The target, a helix-turn-helix protein from Sphingomonas, poses a problem of mixed chemistry. Its helices display aromatic and aliphatic side chains close to arginines, aspartates and a glutamine, so a binder has to cover greasy surface without leaving buried polar groups unpaired.

Target sequence: MANSAAMSTRTFVRRFRDATGTSPGTWLTQQRLMIARDLLETTSLSMDRIADAAGIGTATNLRLYFTSHVGVSPSIYRKQFRRETRPTRAALSFQPDQKPSPA

Starting minibinder, 90 residues: MFFFNLFLSEEQFKELMKLALEVIANSEGEAEEFMKELFKSLSYRFVWHKFKKKGIKITEESYEKAKKKIKAIDKEFEEEVKKKKKKKAQ

Predicted complex (target, then binder):
């Protein structure tokens, strides 16, 4: 019984888009980038390890896909996140002077 | 859309595994490969979340332990896929 219960690629892609609003490939990339983002925020793992753990493959692929979808490199993202989430002395005390913009 | 909800409980992960197996059993080609890759990504997230929830610091060493657990889950999943495909072929 070679019945038609097996789903063709076209039918799968159509149904996936109808249900989620996006293609399967785009959705999967977004899931992988969510994993990478969490690991960048919460660990000091190397870019190679993060790429592997997120299912992206290599650090090169991580940099390419992450920058393309998030707008900054993984390294810059991690640095910015750590800066913004640290308790700041400025938030616990007055601003002792007006520092010039870092420009 | 809130992908953050993919931090899965063990019960939720088991239900997703059952769903993935059902879809794969009725799929071929790109759809089948997509579901395998999706499940692999979810198994990474599941194990990673479990480590995080237990307060295990994620280091190069604990990463290797998580990787071993993920491999075991993926192997079990692939075995179940083979079983489902064989049953359907008969």

The structures and binding effects described here may be plausible, but all were computed and none measured. Each mutant was compared with the reference, the best design up to that point. Target residues are labelled as such; all others belong to the binder.

## Mutant 1

F3R+E37D+Y44L was predicted to be neutral, leaving the starting design as the reference. Arg3 lost the packing of Phe3 against target Met34, Asp37 preserved the salt bridge to target Arg32, and Leu44 touched target Ala54 as well as Ala53. The binder shifted and made new contacts elsewhere, without net benefit.

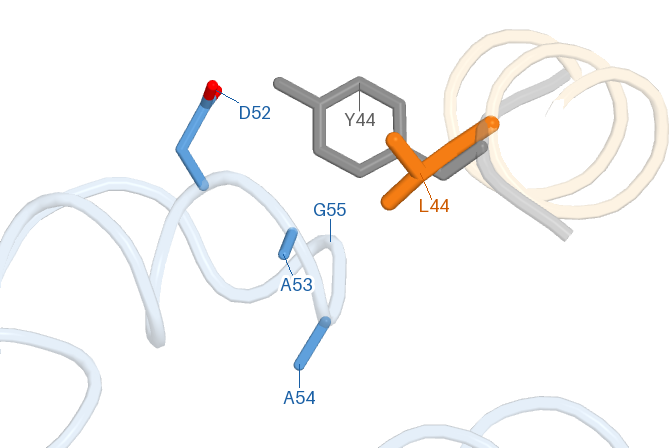
Y44L beside target Asp52, Ala53, Ala54 and Gly55, with the old side chain gray, the new one orange and target residues blue. In every panel, a dashed line is a polar contact in that particular model; a bond that most other predictions lack is treated as absent in the text.

## Mutant 2

K52Y+I70W ranked about level with the reference and was not kept. Tyr52 gave up the salt bridge to target Asp38, while position 70 stayed off the interface. In the shifted pose, the binder's first helix gained packing on target Ser8, Arg15 and Phe16, which may have offset the loss.

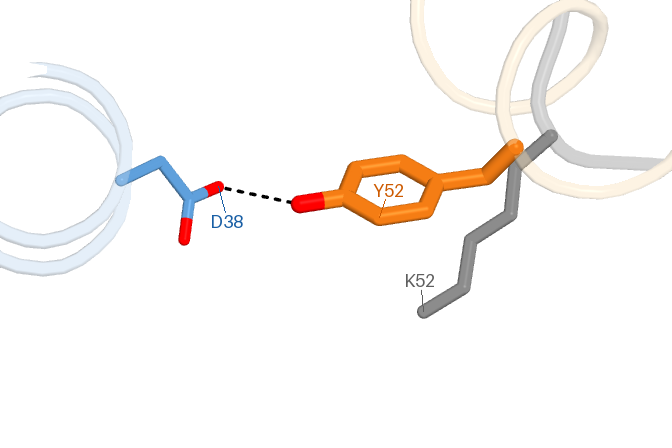
K52Y and target Asp38.

## Mutant 3

E28D+E60K+K88Y was a poorer predicted binder. Glu60 had lain against target Leu45 and paired with target Arg49, whereas Glu28 and Lys88 had made little or no contact. A lysine facing that arginine could be repelled, but the mutant could not be placed reliably enough to check this.

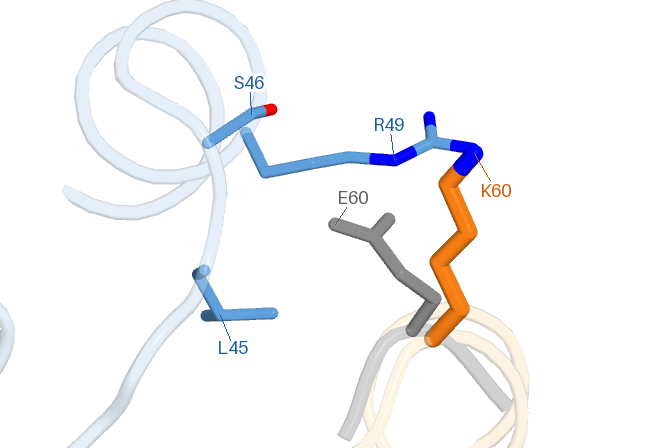
E60K, laid onto the reference pose, with target Leu45, Ser46 and Arg49.

## Mutant 4

S27L+E37Q+Y44R came out ahead in the prediction and became the reference. Where Tyr44 had rested on target Ala53, Arg44 hydrogen-bonded to the backbone of target Asp52 and lay along target Ala54 and Gly55. Arginine plausibly suits this helix end, where backbone carbonyls are free to accept hydrogen bonds.

Gln37 replaced the salt bridge to target Arg32 with a hydrogen bond, and position 27 remained marginal. The pose also moved, bringing Leu8 onto target Ala19 and Thr20 and Leu16 onto target Phe16. No single mutation can be credited.

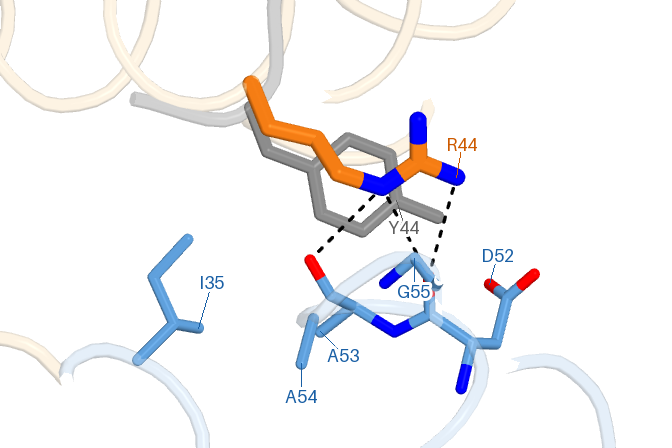
Y44R with target Ile35 and Asp52 through Gly55.

## Mutant 5

Q12I+R44Y+Y63L ranked far lower, and no dependable pose emerged. Gln12 had only grazed the target, but Arg44 and Tyr63 had hydrogen-bonded to the backbones of target Asp52 and Arg49, respectively, with Tyr63 also covering target Leu45 and Ala53. Replacing both at once probably undermined this end of the interface.

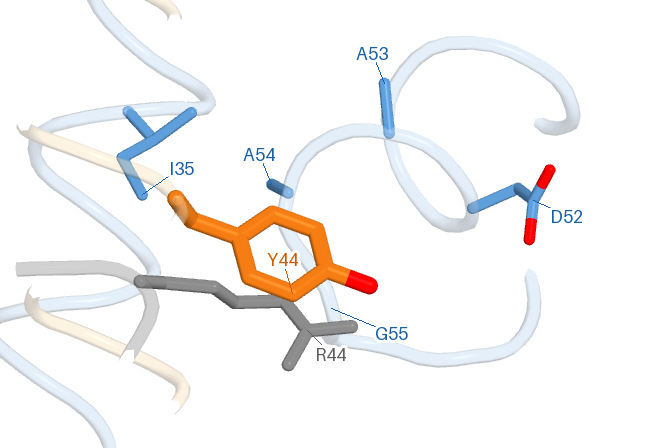
R44Y with target Ile35 and Asp52 through Gly55.

## Mutant 6

M35I+R45T was a far better predicted binder and was adopted as the reference. Ile35 sat against target Phe12, as methionine had. Arg45 had stretched across target Trp27, Gln31 and Ile35; the smaller Thr45 retained the tryptophan contact and the hydrogen bond to the glutamine. Phe3 also settled against target Met34. Compact side chains may have made the useful contacts with less crowding, although the two mutations were not separated.

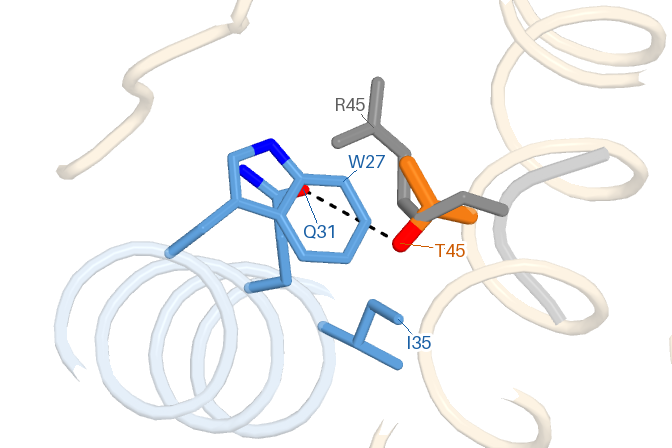
R45T among target Trp27, Gln31 and Ile35.

## Mutant 7

N5L+E60P+Y63L was predicted to be deleterious. Positions 5 and 60 had little contact before or after. Tyr63 had packed against target Leu45, which Leu63 only brushed, and Arg44 lost its hydrogen bond to target Asp52. The aromatic ring may have helped to seat this region.

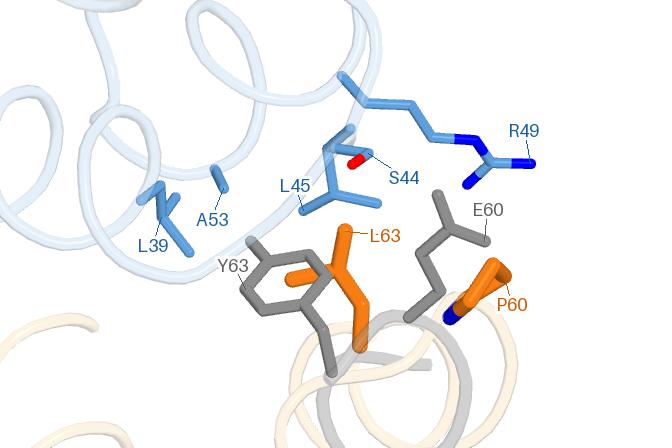
Y63L and E60P near target Leu39, Leu45, Arg49 and Ala53.

## Mutant 8

The prediction put F3S+V23G+R44K behind the reference. Ser3 let go of target Met34, and Gly23 lacked the side chain that had covered target Ser8 and Phe12. Lys44 kept the arginine's packing but not its backbone hydrogen bond. Any of these losses could have outweighed the new contacts along the first helix.

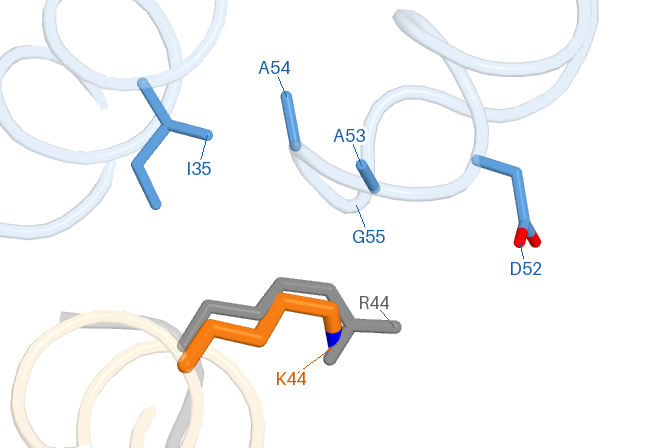
R44K with target Ile35 and Asp52 through Gly55.

## Mutant 9

N26S+E60P+K69I left the ranking essentially unchanged, and the reference stood. Ser26 dropped a contact with target Ala5, Pro60 remained peripheral, and position 69 stayed out of contact. Since proline was tolerated here, it is a less likely cause of the decline in mutant 7.

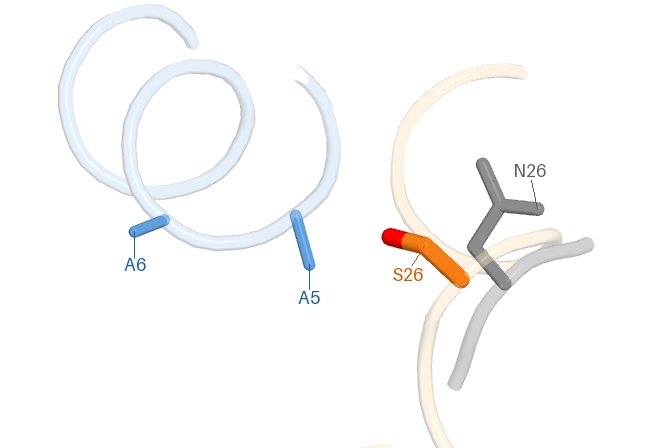
N26S beside target Ala5 and Ala6.

## Mutant 10

L27F+T45L came out far behind in the prediction. Phe27 made firmer contact than leucine had, at target Ser8. Leu45 packed against target Trp27, Gln31 and Ile35 but could not supply threonine's hydrogen bond to the glutamine. Covering that amide without a partner may have been costly, as may the bulk at position 27.

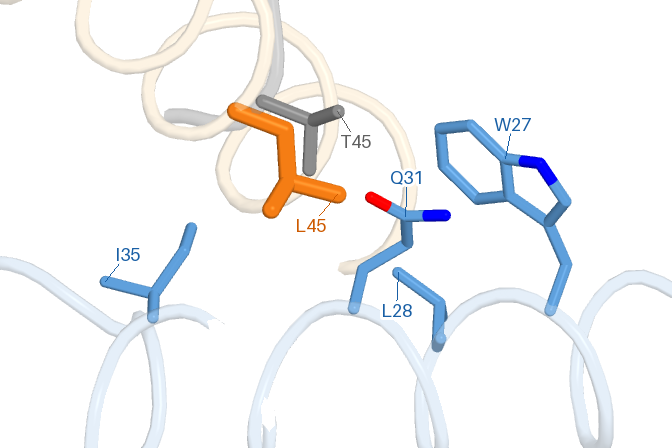
T45L among target Trp27, Leu28, Gln31 and Ile35.

## Mutant 11

F4Y+L19N+Y63N ranked lower. Position 4 stayed off the target. Asn19 still touched target Phe12 while exchanging target Arg15 for Met7, and Asn63 still touched target Leu45. Small polar amides probably covered these hydrophobic residues less well than leucine and tyrosine had.

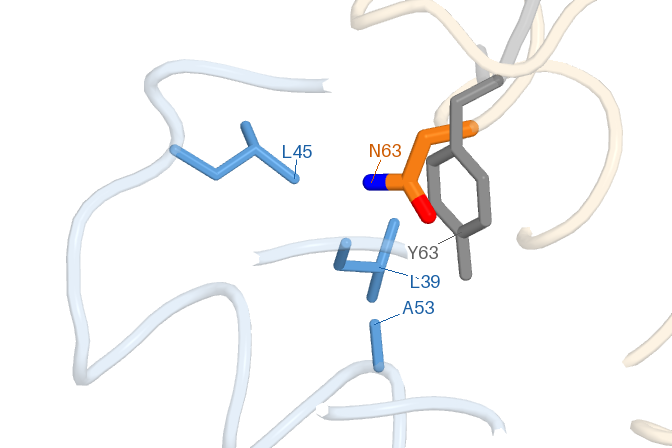
Y63N near target Leu39, Leu45 and Ala53.

## Mutant 12

L16V+E60I+Y63W was a much poorer predicted binder. The shorter Val16 held target Phe16 but no longer reached target Ala19. Trp63 lay on target Ala53 instead of Leu45, which Ile60 now covered, and Glu64 lost its salt bridge to target Arg49. Either end of the interface could have been responsible.

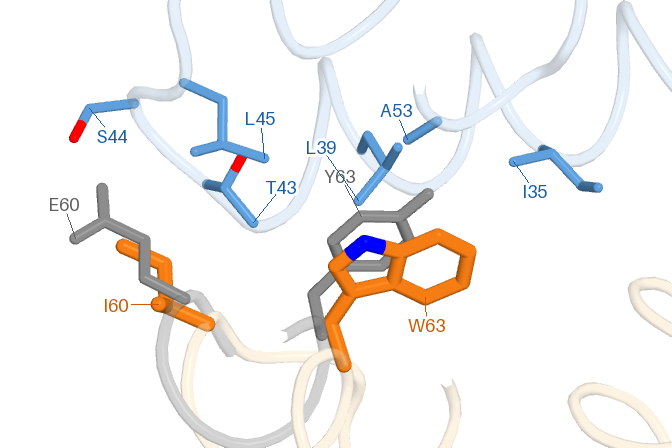
Y63W and E60I near target Ile35, Leu39, Leu45 and Ala53.

## Mutant 13

L16S+L27H was predicted to be strongly deleterious. Ser16 lost the leucine's packing on target Phe16 and Ala19, while His27 met target Ser8. The binder shifted, and the hydrogen bond from Arg44 to target Asp52 disappeared. Loss of a hydrophobic anchor is a likely explanation, though a ring at position 27 had also accompanied the large drop in mutant 10.

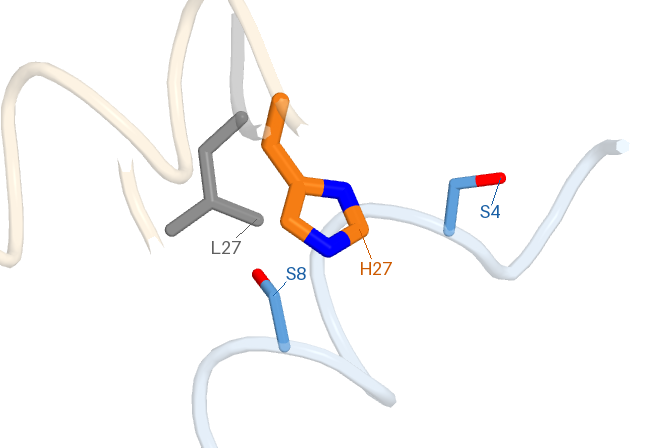
L27H beside target Ser4 and Ser8.

## Mutant 14

Q12K+A20M+K88L ranked higher and took over as the reference. Gln12 had only skimmed target Ala19, whereas Lys12 hydrogen-bonded to its backbone. Met20 packed against target Phe12, which alanine had scarcely reached, and position 88 made no steady contact. Leu19 and Glu22 also picked up target Met7, suggesting that a better seated first helix lay behind the gain.

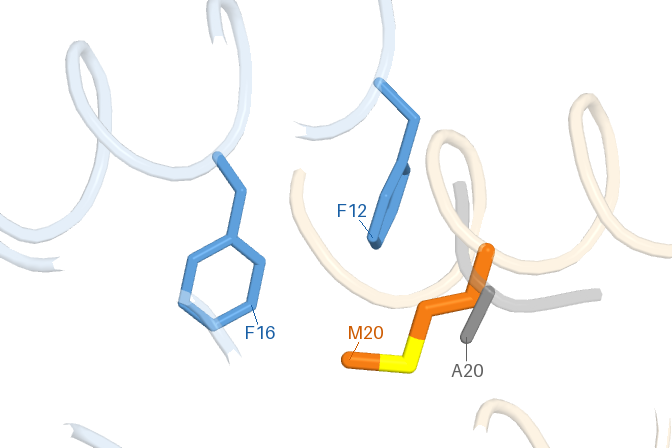
A20M beside target Phe12 and Phe16.

## Mutant 15

F4N+N26S+A31E came out even in the prediction and was not carried forward. Position 4 remained out of contact, Ser26 brushed target Ala6 and Met7, and Glu31 just reached target Thr9. The residues they replaced had been similarly peripheral.

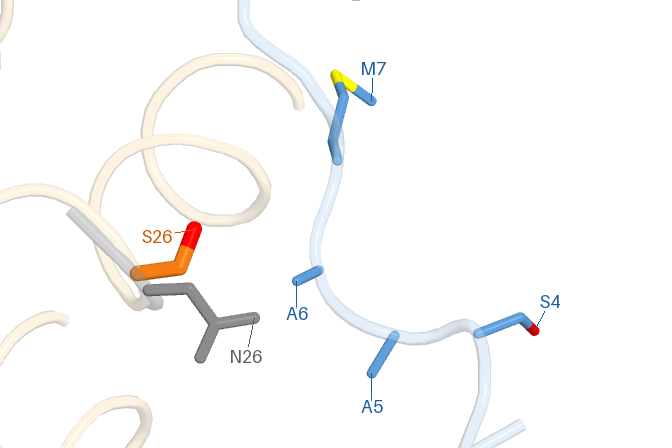
N26S with target Ser4 through Met7.

## Mutant 16

With N5L+A31E+T45H, the design became a poorer predicted binder. Positions 5 and 31 made no steady contact before or after. His45 kept the hydrogen bond to target Gln31 and also pressed against it, while Leu42 lost target Trp27. The hydrogen bond alone therefore seemed insufficient, and the larger ring may have disturbed neighboring packing.

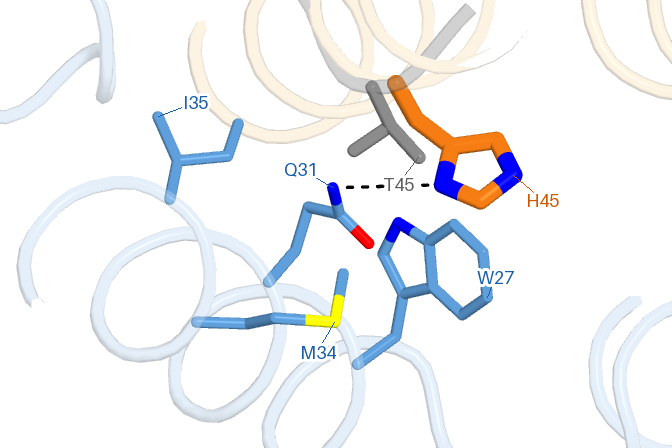
T45H among target Trp27, Gln31, Met34 and Ile35.

## The final design and what the target favored

Mutant 14 was the best design overall. It carried Q12K+A20M+S27L+M35I+E37Q+Y44R+R45T+K88L, ranked far above the start and had a confidently predicted interface.

Final sequence: MFFFNLFLSEEKFKELMKLMLEVIANLEGEAEEFIKQLFKSLSRTFVWHKFKKKGIKITEESYEKAKKKIKAIDKEFEEEVKKKKKKLAQ

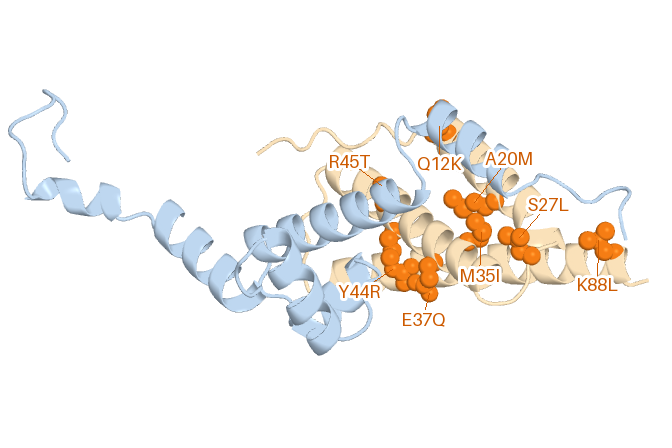
The final complex, with the target pale blue, the binder pale orange and side chains that differ from the start as orange spheres.

The predictions favored substantial hydrophobic side chains over the target's aromatic patch. Leu16, Leu19, Met20, Val23, Ile35, Leu38 and Leu42 together covered target Phe12, Phe16 and Trp27, with Phe34 on target Pro24 and Leu28. Further along, Trp48 lay on target Ile35 and Ala53, and Tyr63 on target Leu45.

Among polar contacts, they favored a small hydrogen-bonding residue, threonine, at position 45 facing target Gln31, and long donors that reach the target backbone, Arg44 and Lys12. Complementary charges completed the modelled interface, with Lys52 opposite target Asp38 and Glu60 and Glu64 opposite target Arg49, although mutants lacking Lys52 or Glu60 could rank level.

Because mutations always came in groups, what to avoid is an inference. The predictions disfavored designs with smaller or more polar residues at positions 16, 19 and 23, rings at 27, bulkier residues at 45, a positive charge at 60, or replacements for Arg44 and Tyr63.